Shaping a Minibinder to the Surface of a PIN Domain

The surface this binder covers belongs to a bacterial PIN domain-containing protein. It is mostly helical, with a cluster of acidic side chains, an aromatic ring beside a basic loop, and a hydrophobic patch where a strand runs into another loop.

The target sequence is: MSIRVVFDTNILIATVLSQRGSPYQCLRLAHLGQIQSVTCQEILDEFREKLQFKFRYSLEKVESEVEMIANCSELAIISNTLNVIITDPDDNMVLECAVIGHANYIVTGDKKHLLPLNNYQGIEIVNATDFLSLIAQK

The starting binder, 64 residues long, is: SAEAERLREIRAALPKMTPFQKRRLKRLKKFAAENLSPEEAAAYYEQFLRTFRESQARKEEKYR

The predicted pose of the binder on its target:
């Protein structure tokens, strides 16, 4: 029975930008099958968009990075109806993805909206460093 | 042009798009107008259509 985790978009981007940080180490656990990444098309679309527009990666490289995430992830189908965080629709889709996908954790660096929730419907919301510490204890 | 054809397909798909997909399209159109040639924009619109159609297919599969 694997621990199920949703990574927010900025955590996914951090794994592309550096292989030396806690975000990459979290994703590596998913690639190794030690945890189960859960995602949704909306998170993958935002990830694609930011790699393309903000970081100006080629379409080919962007699709390769999206494919790497998709290949280690289970896809949750969300309806985009959760409205807990009115000022940031992207954070609401992360919460909905975690609920629909039966996640145990959300891993995020969002100190403004997601981290302050701490726990949502039994889903623990933590940064990447704290997630690694928690998993090391189990 | 390939861009014009992709945009016609996108316009036909608008009634089926979620609010999230419409926001993404708006940002894509702005990015394309500011940064892309027509040929590059056509490729970006083609990718957008592909992801939209995949999303539709997954939702239809879930409800069967």
């Amino acid at each position: 029975m694997s621990i199920r985790v949703v990574f927010d978009t900025n955590i996914l981007i951090a794994t592309v930008l550096s292989q030396r940080g806690s975000p990459y180490q979290c994703l590596r656990l998913a690639h190794l099958g030690q945890i189960q990444s859960v995602t949704c098309q909306e998170i993958l679309d935002e990830f694609r968009e930011k790699l393309q527009f903000k970081f100006r990666y080629s379409l080919e490289k962007v699709e390769s990075e999206v494919e790497m995430i998709a290949n280690c992830s289970e896809l949750a189908i969300i309806s985009n109806t959760l409205n807990v965080i009115i000022t940031d629709p992207d954070d609401n889709m992360v919460l909905e993805c975690a609920v629909i996908g039966h996640a145990n954790y959300i891993v995020t660096g969002d100190k403004k909206h997601l981290l302050p929730l701490n726990n949502y419907q039994g889903i623990e919301i933590v940064n990447a460093t704290d997630f690694l510490s928690l998993i090391a204890q189990k | 042009s390939a861009e014009a054809e992709r945009l016609r397909e996108i316009r036909a798909a608008l009634p089926k798009m979620t609010p999230f997909q419409k926001r993404r399209l708006k940002r894509l159109k702005k990015f394309a107008a500011e940064n892309l040639s027509p040929e590059e924009a056509a490729a970006y619109y083609e990718q957008f259509l592909r992801t939209f159609r995949e999303s539709q297919a997954r939702k239809e599969e879930k409800y069967r």

All structures and outcomes here are computed, and none has been tested by experiment.

The binder meets the target with its second and third helices. From helix 2, Phe20 lies against the target's Glu42, Asp45 and Met93, Arg27 pairs with Glu49, and Leu28 and Phe31 rest on Phe53. From helix 3, Tyr44 contacts the target's Gln52, Phe53 and Leu59, while Arg58 and Lys62 reach Ile77. In each round a script edits the best binder so far, called the incumbent, and the variant is compared with it.

Round 1 changes Phe20 to His. With this edit, the binder likely ranks far above the starting design in predicted binding. The histidine keeps the contacts with the target's Glu42 and Met93 and gives up the one with Asp45. A smaller, polar ring plausibly suits this acidic neighborhood better than a phenyl ring does while still covering the methionine, although no new bond appears to account for so large a gain. His20 is carried forward.

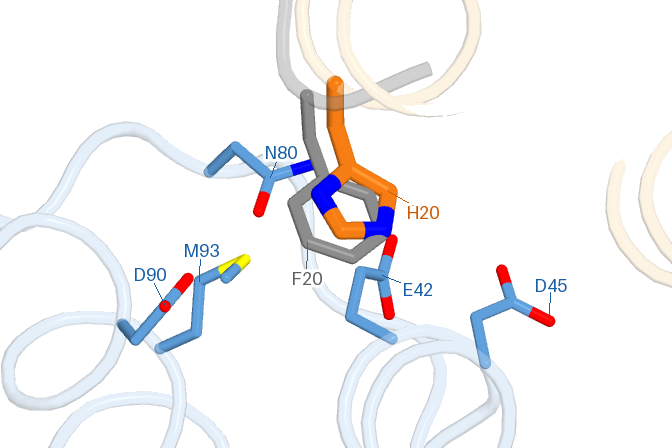
Phe20 to His near the target's Glu42, Asp45 and Met93, with the old side chain in gray, the new one in orange and target residues in blue. Each close-up shows one of several predicted models, with close polar atoms joined by dashes; a bond that most other predictions lack is treated as absent in the text.

Round 2 combines Phe31 to Glu with Arg58 to Trp. In their presence, predicted binding appears greatly diminished. Glu31 still touches the target's Phe53 and replaces packing against Arg56 with a salt bridge. Trp58 stays on the target's Leu75 and Ile77 but lacks the arginine's hydrogen bond to Gln41. The binder's Arg27 also gains a salt bridge to Glu46. The new charge pairs may be poor compensation for an aromatic ring at position 31, but either edit could be responsible, and both are discarded.

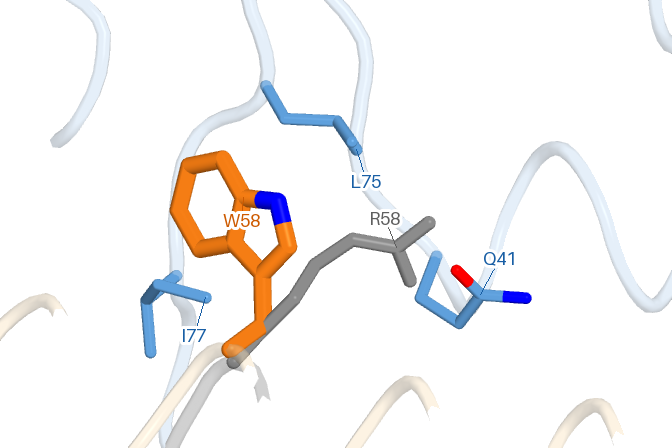
Arg58 to Trp, with the target's Gln41, Leu75 and Ile77.

Round 3 changes Lys16 to Asn and Lys62 to Ala. What the pair produces in the model is tighter binding. Position 16, in helix 1, has no lasting contact with the target in either form. Lys62 lies against the target's Ile77 and hydrogen bonds to its backbone, whereas the alanine only grazes it. These contacts do not explain the improvement, and the two edits cannot be separated. Both join the incumbent.

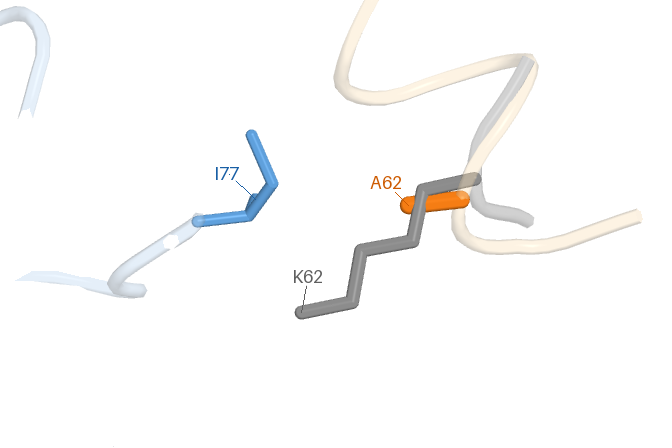
Lys62 to Ala beside the target's Ile77.

Round 4 changes Asn35 to Asp. One would expect this variant to bind much more weakly than the incumbent. The asparagine, in helix 2, rests against the target's Arg56, and the aspartate forms a salt bridge with it instead. Opposite charges look attractive, but a carboxylate is costly to pull out of water, and the pairing may not repay that cost. Asn35 stays.

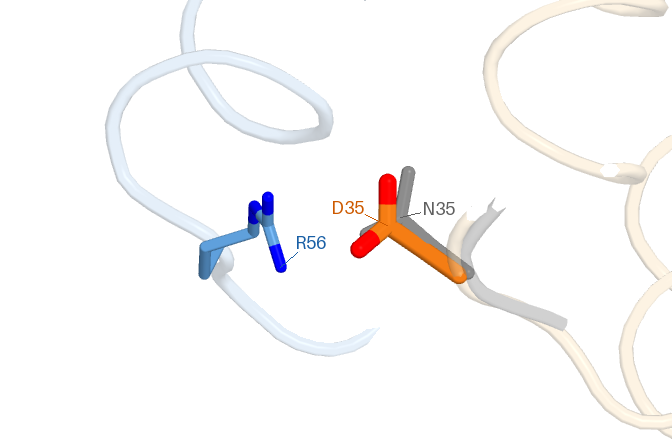
Asn35 to Asp, with the target's Arg56.

Round 5 changes Ala43 to Phe. According to the prediction, this makes the binder far worse at holding the target. Like the alanine, the ring makes only glancing contact with the target's Leu59. Elsewhere, the binder's Arg23 gains a salt bridge to Asp90 and Arg58 settles onto Ile77, while Asn35 leaves Arg56. The added bulk in helix 3 seems to shift the interface without supplying useful packing of its own. The edit is dropped.

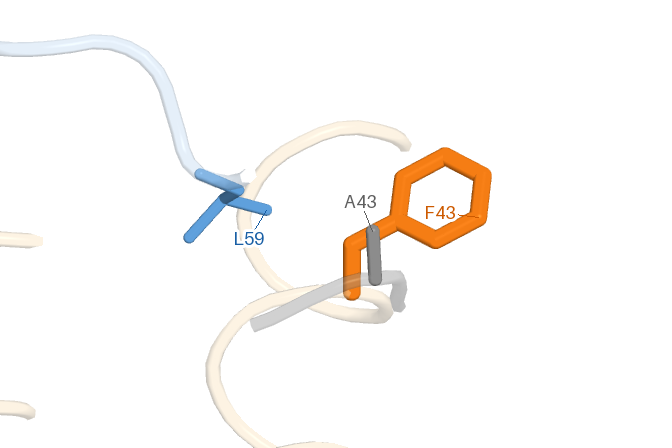
Ala43 to Phe near the target's Leu59.

Round 6 changes Ala43 to Trp, which appears highly detrimental to predicted binding. The alanine's light touch on the target's Leu59 has no counterpart to examine, because the variant cannot be placed reliably on the target. Taken with the phenylalanine result, this suggests that position 43 has little room for a large ring. The alanine remains.

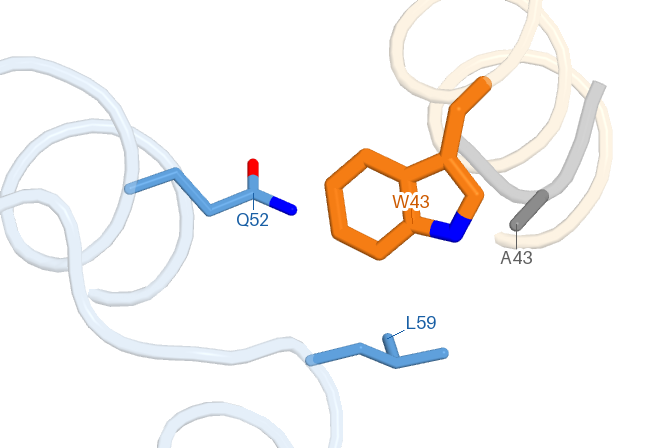
Ala43 to Trp, with the target's Gln52 and Leu59.

Round 7 changes Tyr44 to Phe. With this edit, the binder likely ranks below the incumbent in modelled affinity. The ring still lies against the target's Gln52, Phe53 and Leu59. The binder's His20 gains a hydrogen bond to Glu46 and Arg23 a salt bridge to Asp90, but Asn35 loses Arg56 and Lys59 loses Ile77. The edit removes only a hydroxyl, which may help seat the ring in partly polar surroundings, though no hydrogen bond from it is evident. Tyr44 is retained.

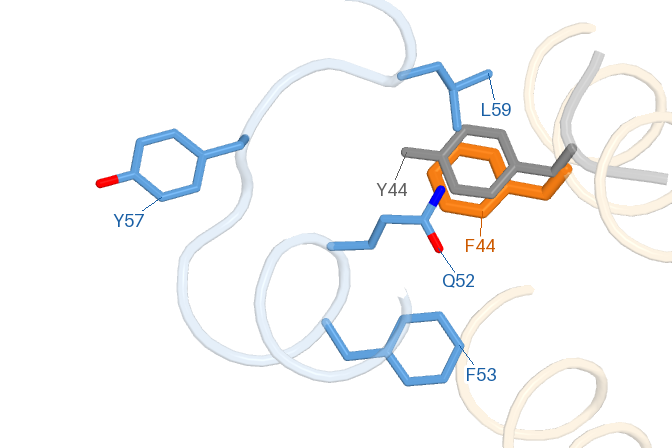
Tyr44 to Phe among the target's Gln52, Phe53, Tyr57 and Leu59.

Round 8 pairs His20 to Phe with Leu28 to Asp. In their presence, computed binding appears sharply diminished. In the incumbent, His20 contacts the target's Glu42 and Met93, and Leu28 rests on Phe53, but the variant has no dependable bound arrangement. The first edit reverses the gain of round 1, and the second puts a charge where a hydrophobic side chain meets an aromatic ring. Both probably cost something, and neither is kept.

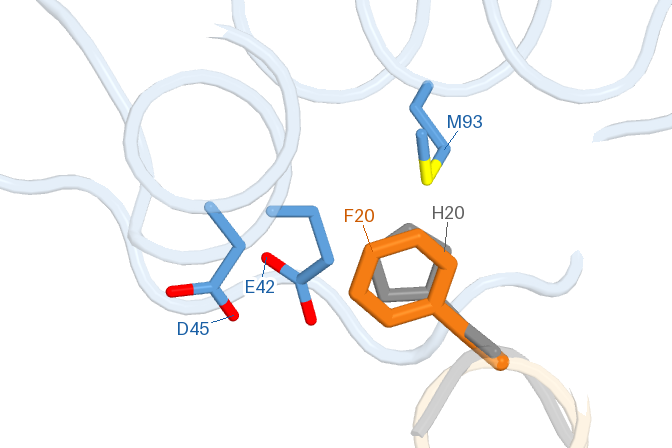
His20 to Phe, laid onto the earlier design's pose, with the target's Glu42, Asp45 and Met93.

Round 9 changes His20 to Ile and Asn35 to Tyr. What these edits produce is much weaker predicted binding. The model is unsure where the variant sits, so the fate of His20's contacts with the target's Glu42 and Met93, and of Asn35's with Arg56, is unknown. Isoleucine offers no polar group to the acidic cluster, and tyrosine is much larger than asparagine. Either could be at fault, and the incumbent stands.

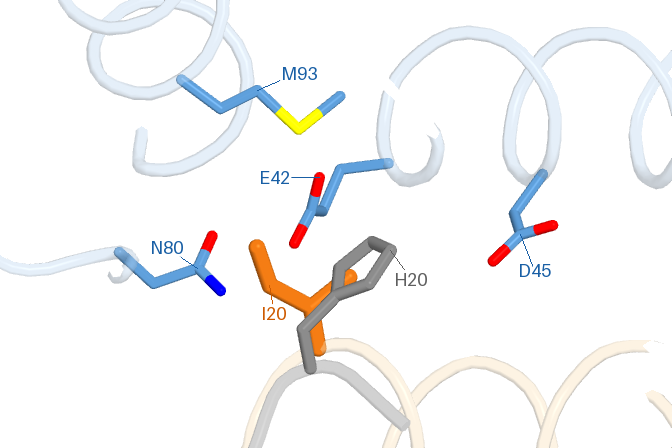
His20 to Ile, with the target's Glu42, Asp45, Asn80 and Met93.

Round 10 changes Arg58 to Gln and Lys59 to Tyr. One would expect this variant to bind more tightly than the incumbent. Arg58, which at this stage touches the target's Leu75 and hydrogen bonds to Gln41, gives way to a glutamine that loses the bond but lies against both Leu75 and Ile77. Tyr59 keeps the lysine's contact with Ile77 and extends to Ser79. Broader, uncharged cover for this largely hydrophobic patch is a reasonable explanation, though the credit belongs to the pair. Both edits are carried forward, and in the new incumbent Asn35 also hydrogen bonds to the target's Arg56.

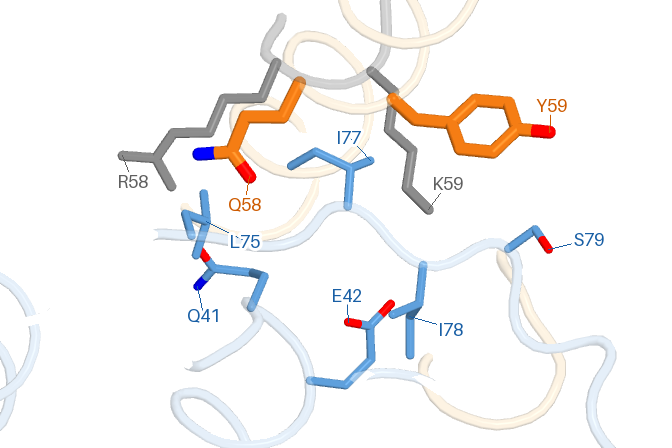
Arg58 to Gln and Lys59 to Tyr, with the target's Gln41, Leu75, Ile77 and Ser79.

Round 11 combines Phe31 to Gln with Tyr63 to Phe. According to the prediction, they make the binder much worse at holding the target. Gln31 keeps contact with the target's Phe53 but loses Arg56. Tyr63 brushes Ile77 and Ser79, and its replacement brushes only Ile77. The binder also loses the hydrogen bond from Asn35 to Arg56 and the packing of Tyr59 on Ile77. As in round 2, a polar residue at position 31 accompanies a large decline, which hints that the ring matters, but again a second edit clouds the inference. Both are rejected.

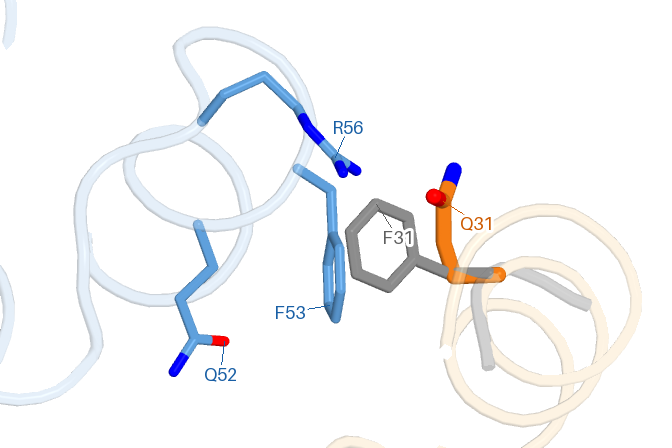
Phe31 to Gln, with the target's Gln52, Phe53 and Arg56.

Round 12 changes His20 to Lys, which appears strongly detrimental to modelled binding. The lysine forms a salt bridge with the target's Asp90 but abandons Glu42 and Met93. The binder's Arg23 comes off Pro89 and Tyr44 comes off Phe53, although Gln47 gains packing against Glu63. Positive charge alone evidently does not satisfy this acidic site. Histidine may be favored because it is both polar and compactly shaped for packing, a combination that phenylalanine, isoleucine and lysine lack. His20 stays.

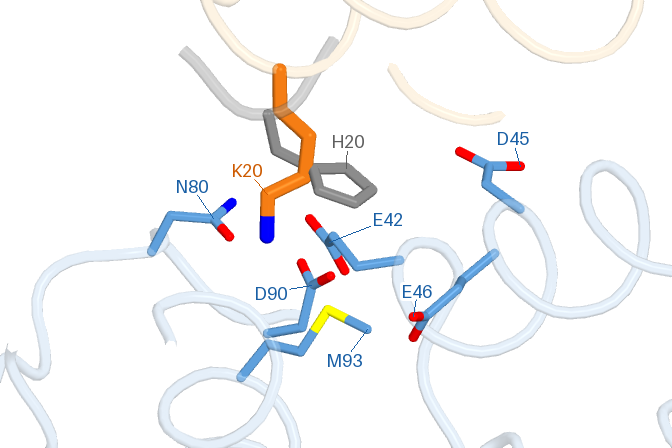
His20 to Lys, with the target's Glu42, Asp45, Glu46, Asp90 and Met93.

Round 13 changes Asn35 to Ile and Tyr44 to Trp. With these edits, the binder likely ranks far below the incumbent in predicted affinity. Ile35 touches the target's Arg56 but cannot make the asparagine's side-chain hydrogen bond. Trp44 keeps Gln52 and Leu59 and reaches Arg48 and Val62, but leaves Phe53. The binder's His20 gains a hydrogen bond to Asp45 and Arg27 meets Phe53, while Gln47 loses its bond to Gln52 and Arg24 comes close to the like-charged Arg48. The larger ring may unsettle its neighbors, though its share of the loss is uncertain. Neither edit is adopted.

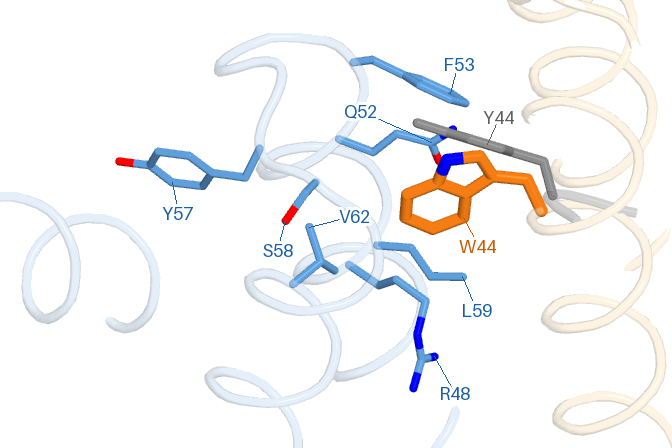
Tyr44 to Trp, with the target's Arg48, Gln52, Phe53, Leu59 and Val62.

Round 14 pairs Arg27 to Glu with Gln58 to Phe. In their presence, predicted binding appears severely diminished, and no trustworthy complex emerges. In the incumbent, Arg27 forms a salt bridge with the target's Glu49, so a glutamate there would set one negative charge against another. Phe58 brings a rigid ring to the place where glutamine lies on Leu75 and Ile77. Repulsion is a plausible cause, but it is not isolated, and both edits are discarded.

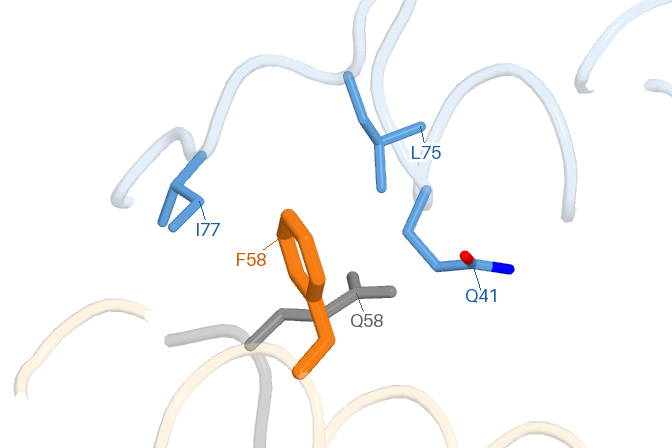
Gln58 to Phe, with the target's Gln41, Leu75 and Ile77.

Round 15 changes Leu7 to Arg. What this produces in the model is essentially unaltered binding. Neither side chain makes lasting contact with the target, and the only change at the interface is that the binder's His20 also touches Glu46. The position lies in helix 1, away from the target, which probably explains why so different a residue is tolerated. The incumbent keeps Leu7.

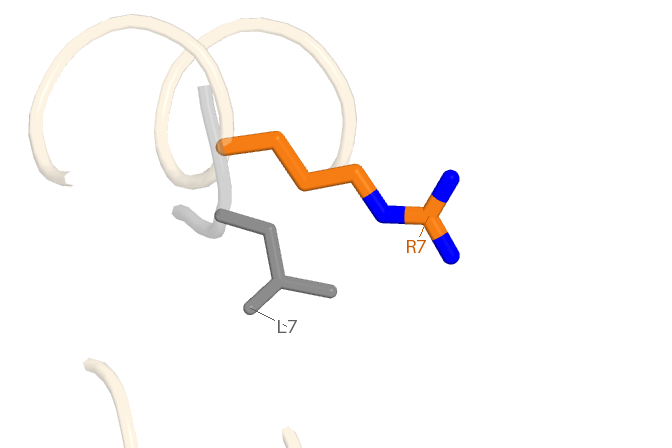
Leu7 to Arg, with no target residue near enough to be drawn.

Round 16 changes Arg23 to Asn and Asn35 to Asp. One would expect this variant to bind far more weakly than the incumbent. Arg23 lies against the target's Pro89 and Asn35 hydrogen bonds to Arg56, but after the edits the binder's placement is too uncertain to assign contacts. Asp35 carries a large predicted penalty by itself in round 4, so this result says little about position 23. Neither edit is kept.

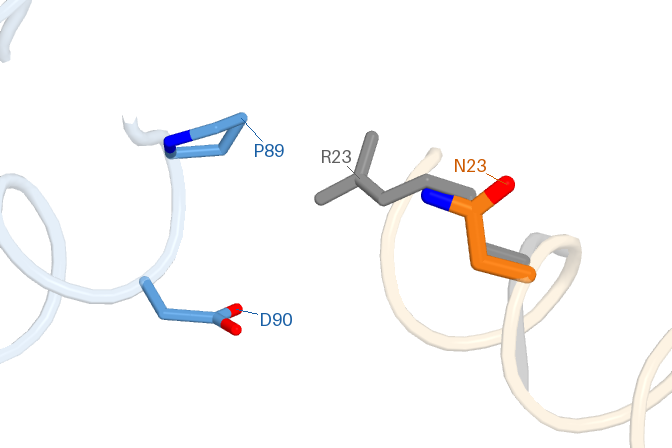
Arg23 to Asn, laid onto the earlier design's pose, with the target's Pro89 and Asp90.

The best design is the incumbent from round 10, carrying Lys16 to Asn, Phe20 to His, Arg58 to Gln, Lys59 to Tyr and Lys62 to Ala. It is predicted to bind far better than the starting design, with a confidently modelled interface.

Its sequence is: SAEAERLREIRAALPNMTPHQKRRLKRLKKFAAENLSPEEAAAYYEQFLRTFRESQAQYEEAYR

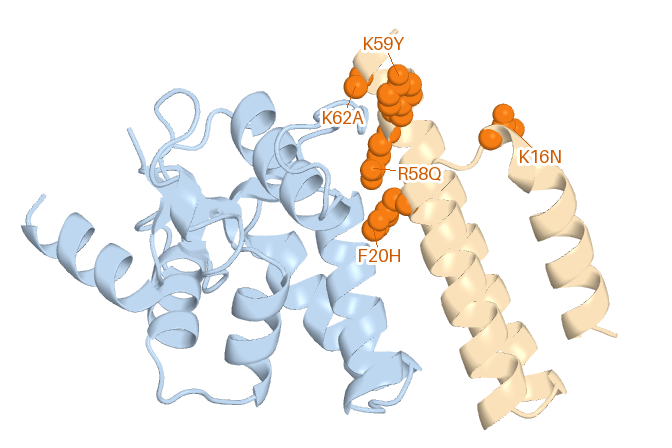
The whole final complex, with the target in pale blue, the binder in pale orange and the side chains that differ from the start as orange spheres.

At the target's acidic cluster, the predictions favor a compact polar ring, His20, against Glu42 and Met93, with the binder's Arg24 pairing with Asp45 and Glu49, and Arg27 with Glu49. Around the target's Phe53 they favor hydrophobic and aromatic cover from Leu28, Phe31 and Tyr44, the last with its hydroxyl intact. Neutral amides supply hydrogen bonds, from the binder's Asn35 to Arg56 and from Gln47 to Gln52 and Glu63. Along the target's Leu75, Ile77 and Ser79, the preferred designs present uncharged Gln58, Tyr59 and Ala62 in place of long basic side chains, though these arrive in paired edits.

The clearest things to avoid, on these predictions, are a large ring at binder position 43, aspartate at 35, and lysine or phenylalanine at 20. Paired edits also caution against polar residues at 28 and 31, an acid at 27, and large rings at 58. Above all, the modelled interface does not reward a new salt bridge that comes at the expense of existing packing.